Reshaping a nanobody's interface with PetF

The target is PetF, a ferredoxin from the Terrabacteria group: MSQTYTVEFHNQGNIQTVEVPEDKQILQAALDAGIKLPNSCNAGVCTTCAAKIIEGEVDQREGMGLSPELQAEGYVLLCIAYPRSNLKLIPGKEDEVYDRQYPQTS

The starting binder is a nanobody: QVQLQESGGGLVQAGGSLRLSCAASGTIDHIDLMGWYRQAPGKEREFVATIFITGSTNYADSVKGRFTISRDNAKNTVYLQMNSLKPEDTAVYYCAVLIRESRNPLYWGQGTQVTVSS

Folding the sequences together gives this model.
């Protein structure tokens, strides 16, 4: 039996919780449980599903659209991330991540 | 409209090298992200490597140390240097770009076949 973790989504003072198996993508588990979260490509390329980790660890080795610098700061792409601990997350970080990764140059 | 032109694929023996190129043309202001995916027959398309406009790179674990991604911003071209090729690298390789003007849709190339014989 695979390990299952409790994942909390802290959204503007609301906390929604889902149990996520270690081999299931966090975004998919949340959507399956009826939690509304931003999503688009669901392949780790865009930043629509970006979130900030408050507490815990993820495996997001397939997160091609999130720079190593932002991964080190605790950002996560939920569509390709797997839990590796109980998690507390702040969803809805698309614009913050986008602006950091793709600075205006002109 | 953005057009992607991939080149450099082919047949190579295991242990060999290939260099893929993908040139983007059309109405393009800035290309925020360029990258490569691949799809073997009967499998899902998988991430290979990306390079951000900042120069930061991500690689899939299966290719780290063997593949190198680079970009030439003056030519709007991304390259994938593939060394120490293995039969499991056999796939159609797709170029993808994310244009600053549009956040959501990726532009995809038509793919180039890479075949690695043992």
């Amino acid at each position: 039996m695979s390990q299952t973790y409790t994942v909390e989504f802290h959204n503007q003072g609301n906390i929604q919780t889902v149990e996520v198996p270690e081999d299931k993508q966090i975004l998919q588990a949340a959507l399956d449980a009826g939690i509304k979260l931003p999503n688009s490509c669901n392949a780790g390329v865009c930043t629509t599903c970006a979130a900030k980790i408050i507490e815990g660890e993820v495996d997001q080795r397939e997160g091609m659209g999130l720079s190593p610098e932002l991964q080190a700061e605790g950002y996560v792409l939920l569509c390709i991330a797997y839990p590796r601990s109980n998690l507390k997350l702040i969803p809805g970080k698309e614009d913050e991540v986008y602006d950091r990764q793709y600075p205006q140059t002109s | 409209q953005v057009q992607l032109q991939e080149s450099g694929g082919g047949l190579v023996q295991a242990g060999g090298s290939l260099r893929l190129s993908c040139a983007a043309s059309g109405t393009i202001d800035h290309i925020d992200l360029m990258g490569w995916y691949r799809q073997a027959p009967g499998k899902e398309r998988e991430f290979v490597a990306t390079i951000f406009i900042t120069g930061s790179t991500n690689y899939a674990d299966s290719v780290k140390g063997r593949f190198t991604i680079s970009r030439d911003n003056a030519k709007n071209t991304v390259y994938l240097q593939m060394n120490s090729l293995k039969p499991e690298d056999t796939a159609v390789y797709y170029c993808a770009v994310l244009i600053r003007e549009s956040r959501n849709p990726l532009y995809w190339g038509q793919g180039t076949q890479v075949t690695v014989s043992s």

Residues are numbered sequentially along each chain. The nanobody's F52, in CDR2, lies against the target's G65, L66, S67, Q101 and Y102. Its Y37, F47 and T50 gather around target M64, while CDR3 reaches V45 and the acidic pair E94 and D95.

All structures and binding effects described here are computed, and none is measured. Each step edits the reference, meaning the best design so far, and is compared with it.

The first step, F52Y+N58Q+L106Y, is predicted to make binding deteriorate sharply. In the reference, binder N58 in CDR2 hydrogen-bonds to the backbone of target G63, M64 and L66, and L106 in CDR3 touches target V45. All the replacements are larger, so crowding is plausible, but no reliable pose emerges to show it.

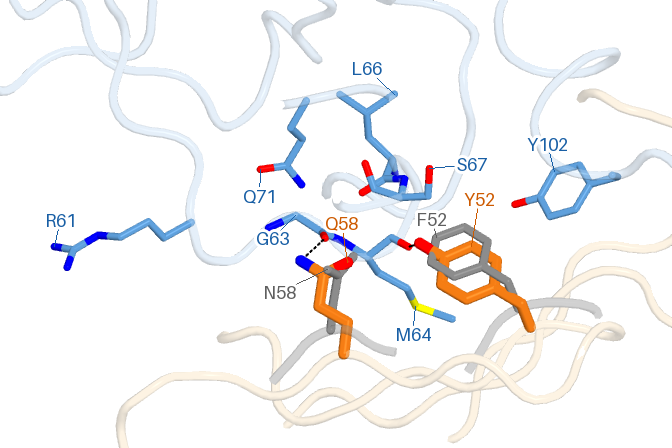
F52Y and N58Q near target M64, L66 and Y102, with old side chains gray, new ones orange and target residues blue. Here and below, any dashes link polar atoms that lie close in one sampled model; the text follows the consensus of the predictions, so the two can differ.

The D32E+A96I+N104R variant is a stronger predicted binder and becomes the reference. In CDR1, the longer E32 keeps the hydrogen bond to target Y98 and now also packs against it. In CDR3, I96 reaches target V45, which alanine did not. Binder R104, replacing an asparagine that grazed target S40, takes over the salt bridges to E94 and D95 from its neighbor R103. Added packing may explain the gain, though no edit is isolated.

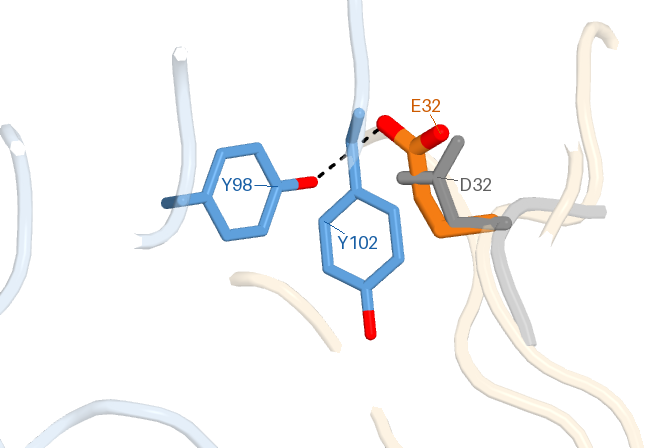
D32E beside target Y98 and Y102.

The predicted effect of T50R+T57S+L98R is much weaker binding. In the reference, CDR2's T50 hydrogen-bonds to the backbone of target M64, T57 brushes P68, and CDR3's L98 rests on Y102. The variant has no dependable pose; long, charged arginines may fit poorly against these largely nonpolar surfaces.

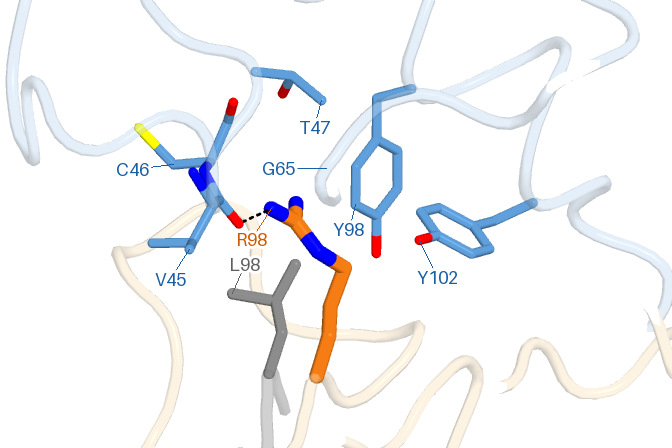
L98R near target V45, C46, Y98 and Y102.

Relative to the reference, F52N+R100K+R104V greatly weakens the predicted association. It removes the binder's broadly packed F52 ring and the R104 charge, and alters R100 in CDR3, which hydrogen-bonded to the backbone of target Y102 and P103. Without a credible pose, these possible losses cannot be separated.

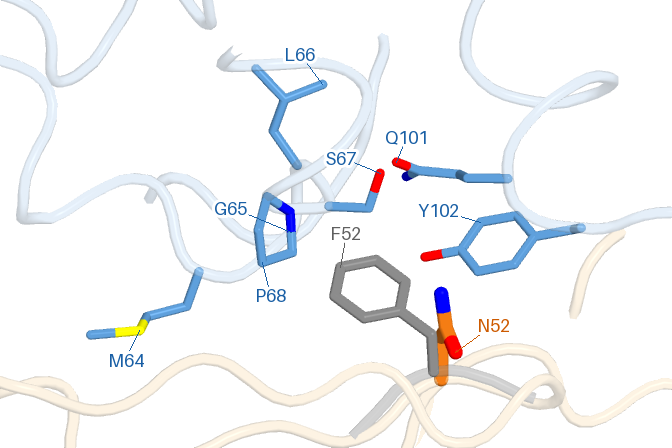
F52N, laid onto the earlier pose, near target G65, L66, S67 and Y102.

With L33W+F52T+N58L, predicted binding deteriorates steeply, and again the pose is uncertain. Tryptophan adds bulk where CDR1's L33 met target Y102, threonine offers less surface than F52, and leucine cannot make the side-chain hydrogen bonds available to N58. Any of these could contribute.

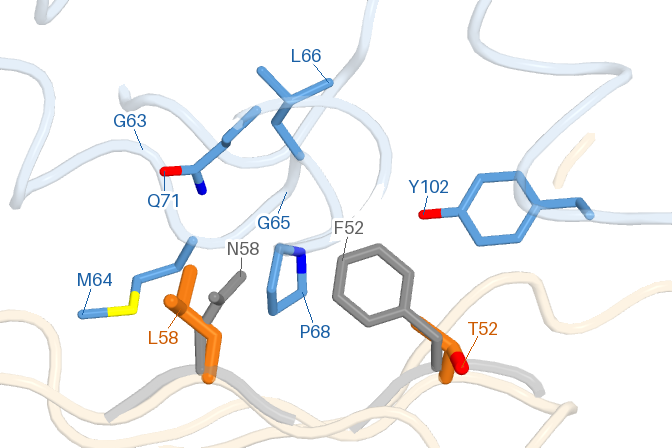
F52T and N58L, laid onto the earlier pose, near target M64, L66, P68 and Y102.

The S56T+P105T+L106A variant is computed to bind more strongly and is carried forward. Binder T56, in CDR2, only skims target P68, as serine did, and position 105 in CDR3 still makes no lasting contact. The small A106 continues to touch target V45. Elsewhere, binder F47, I96 and L98 gain packing on target E62, M64 and V45 respectively, while N58 loses its backbone partners and D61 its salt bridge to target R61. The binder seems to settle differently, trading polar contacts for nonpolar ones.

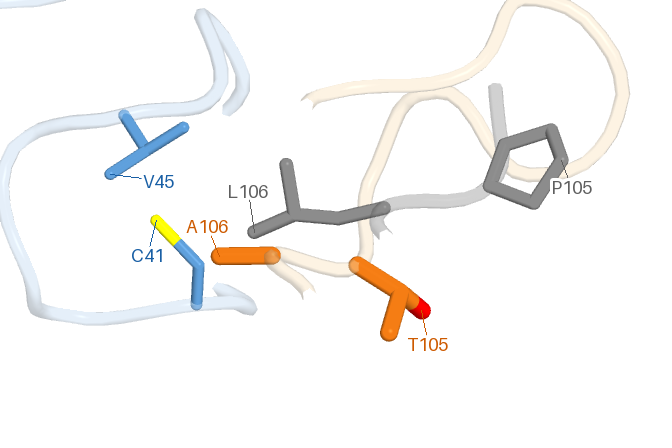
L106A and P105T near target C41 and V45.

The expected effect of R104V alone is far weaker binding. The binder's arginine now lies along target S40 and T48, with a backbone hydrogen bond to S40 and a salt bridge to E94. Valine yields no trustworthy pose, and its short, branched, nonpolar side chain probably suits this polar patch poorly.

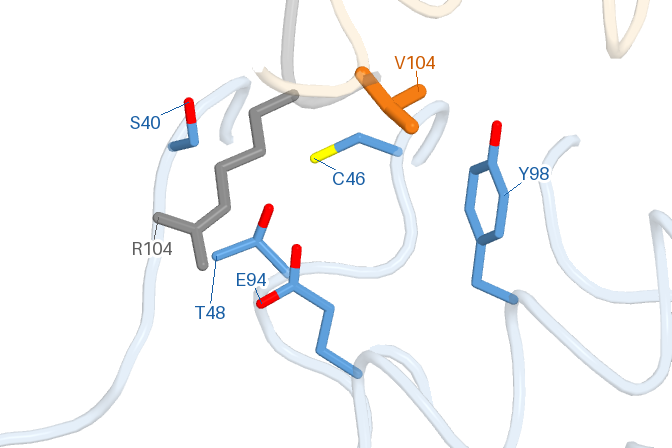
R104V, laid onto the earlier pose, near target S40, T48 and E94.

G35S+T50Q+F52Y weakens the modelled association considerably. In CDR1, S35 loses glycine's faint contact with target M64, while Q50 preserves threonine's contacts there. Binder Y52 still meets target Q101 and Y102 but leaves G65, L66 and S67, and I96 loses M64. The added hydroxyl may push the ring off the target loop, although the other edits could share responsibility.

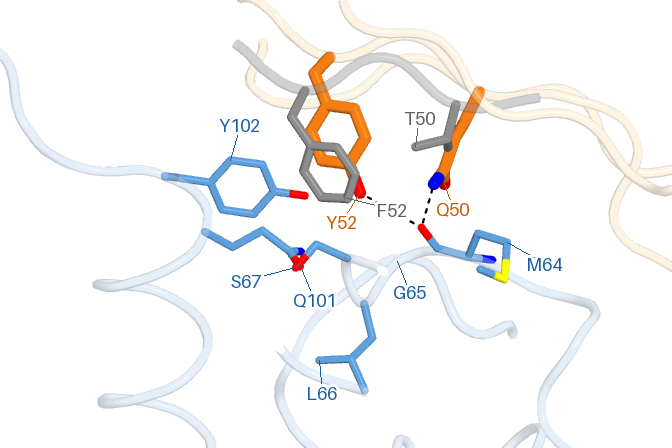
F52Y and T50Q near target M64, G65, L66, S67 and Y102.

For I96F+R104Q+A106F, predicted binding holds about steady, and the reference stays. Binder F96 keeps target V45 but loses M64, while F106 adds C46 to its V45 contact. Binder Q104 replaces the salt bridge with hydrogen bonds to target E94 and T47, and packs against Y98. In this combination, then, a long, neutral, polar side chain appears able to stand in for arginine.

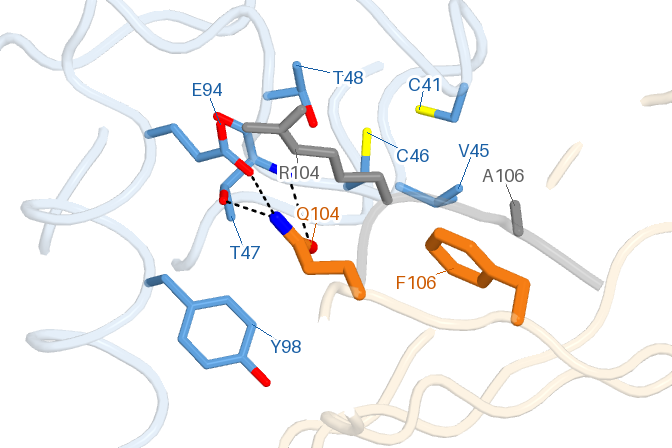
R104Q and A106F near target V45, C46, T47 and E94.

The N58D variant is a much stronger predicted binder and becomes the reference. This CDR2 position packs against target P68 both before and after, and the only new contact is between binder L33 and target M64. Aspartate keeps asparagine's size and adds a negative charge, but the contacts do not explain so large a gain.

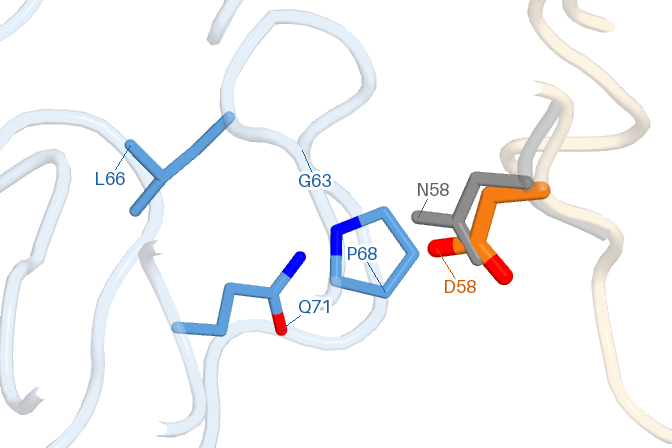
N58D near target G63, L66, P68 and Q71.

The predicted effect of L98Y is weaker binding. The binder's tyrosine keeps leucine's contacts with target V45, C46 and Y102 and adds the target's own Y98. Nearby, binder R100 gains salt bridges to target E94 and D95, but R103 loses D95 and Y98, and R104 loses its backbone hydrogen bond to S40. The larger ring seems to rearrange CDR3 at a net cost.

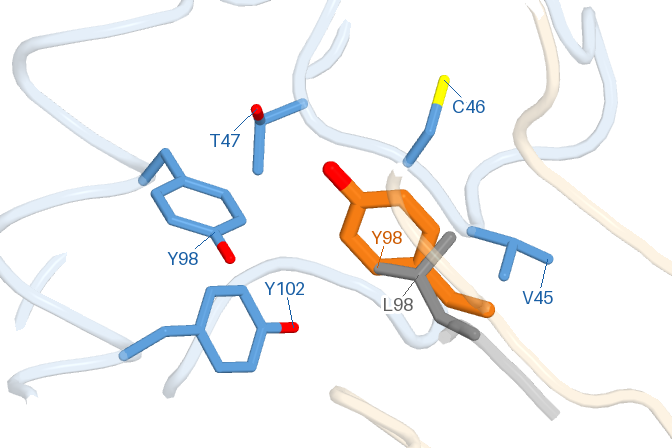
Binder edit L98Y near target V45, C46, Y98 and Y102.

A106W substantially weakens the predicted association. Tryptophan touches target C41 as well as V45, but the binder's framework residue Y37 loses its hydrogen bonds to the backbone of A43 and E62. Phenylalanine was tolerated here alongside other edits, so the still larger indole may exceed the available room.

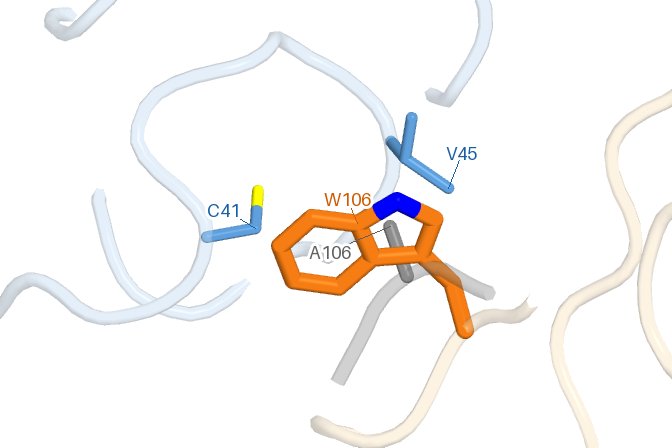
A106W beside target C41 and V45.

With E32D+D58R+L98E, computed binding deteriorates markedly. Binder D32 keeps its hydrogen bond to target Y98 but no longer packs against it, and E98 loses Y102. Binder R58 stays on target P68 and adds a hydrogen bond to the G63 backbone. Reversing the charge at 58 and placing a carboxylate beside target V45 are both plausible costs.

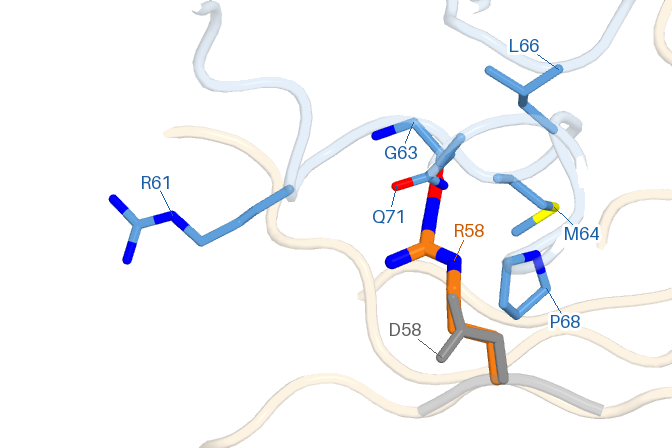
D58R near target R61, G63, L66 and P68.

The L33M+G35Y+D58L variant is predicted to be a far weaker binder, with no convincing pose. Binder L33 and G35 both border target M64, where a tyrosine in place of glycine may not fit. Leucine also removes the binder's carboxylate beside target P68.

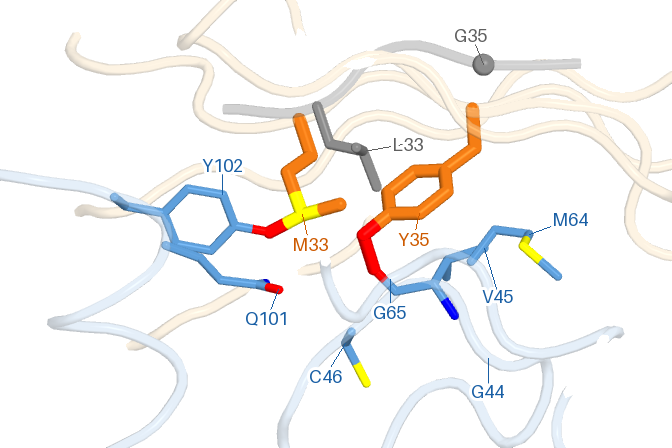
L33M and G35Y near target V45, M64 and Y102.

The expected effect of E32D+L98Q+R104D is much weaker binding. Binder D32 again gives up packing on target Y98, and Q98 retains only C46. Binder D104 keeps the backbone hydrogen bond to target S40 but loses the salt bridge, and its negative charge probably repels E94.

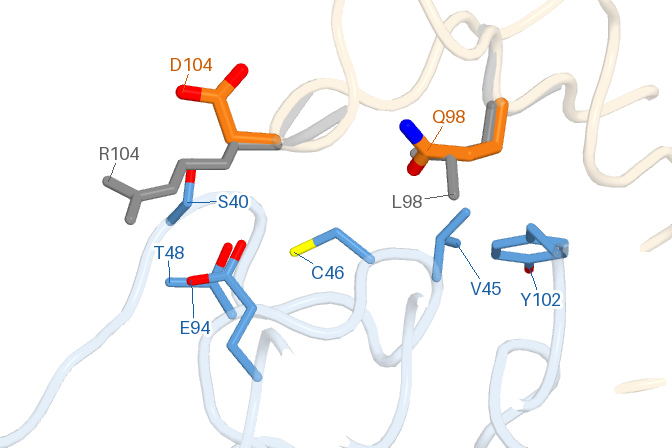
R104D and L98Q near target S40, V45, C46 and E94.

E32D+D58E+L98G greatly weakens the modelled association. This time binder D32 keeps glutamate's contacts, and E58 holds target P68 while adding a hydrogen bond to Q71. Binder G98, however, loses all of leucine's packing, and T50 loses its hydrogen bond to target M64. The missing leucine is a reasonable suspect, though this step does not isolate it.

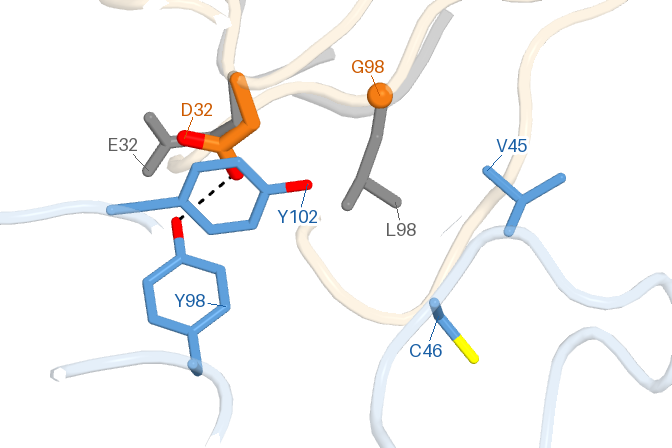
E32D and L98G near target V45, C46, Y98 and Y102.

The best design overall carries D32E+S56T+N58D+A96I+N104R+P105T+L106A. Its interface is confidently modelled, and it is predicted to bind far better than the start.

Its sequence is: QVQLQESGGGLVQAGGSLRLSCAASGTIDHIELMGWYRQAPGKEREFVATIFITGTTDYADSVKGRFTISRDNAKNTVYLQMNSLKPEDTAVYYCIVLIRESRRTAYWGQGTQVTVSS

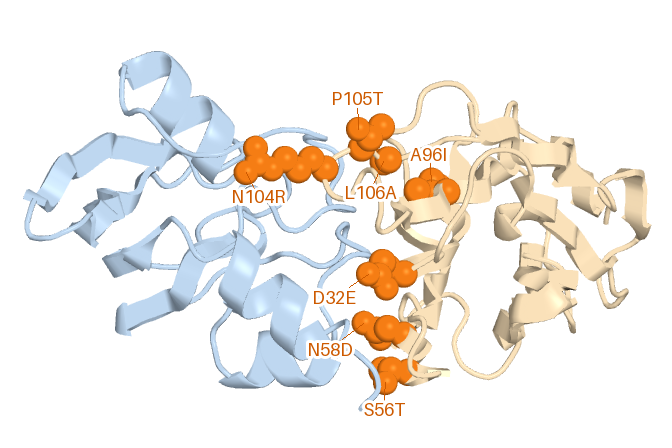
The final complex, with the target pale blue, the binder pale orange and side chains that differ from the start as orange spheres.

Against PetF, the predictions favor a closely fitted nonpolar center. Binder L33, Y37, F47 and T50 surround target M64, while I96, L98 and a small A106 cover V45. Phenylalanine at binder position 52 spans the target's G65 to S67 loop and Y102; every variant replacing it fares much worse, though always with other edits present.

Around that center, the predictions favor glutamate at binder position 32 against target Y98, aspartate at 58 beside P68, and arginines at 103 and 104 facing D95 and E94, with glutamine a possible alternative at 104. They disfavor valine at 104, tyrosine at 98 and tryptophan at 106, each tested alone. From combined edits, they also caution against an acid at 104, polar or missing side chains at 98, and larger side chains at 35, 50 or 58.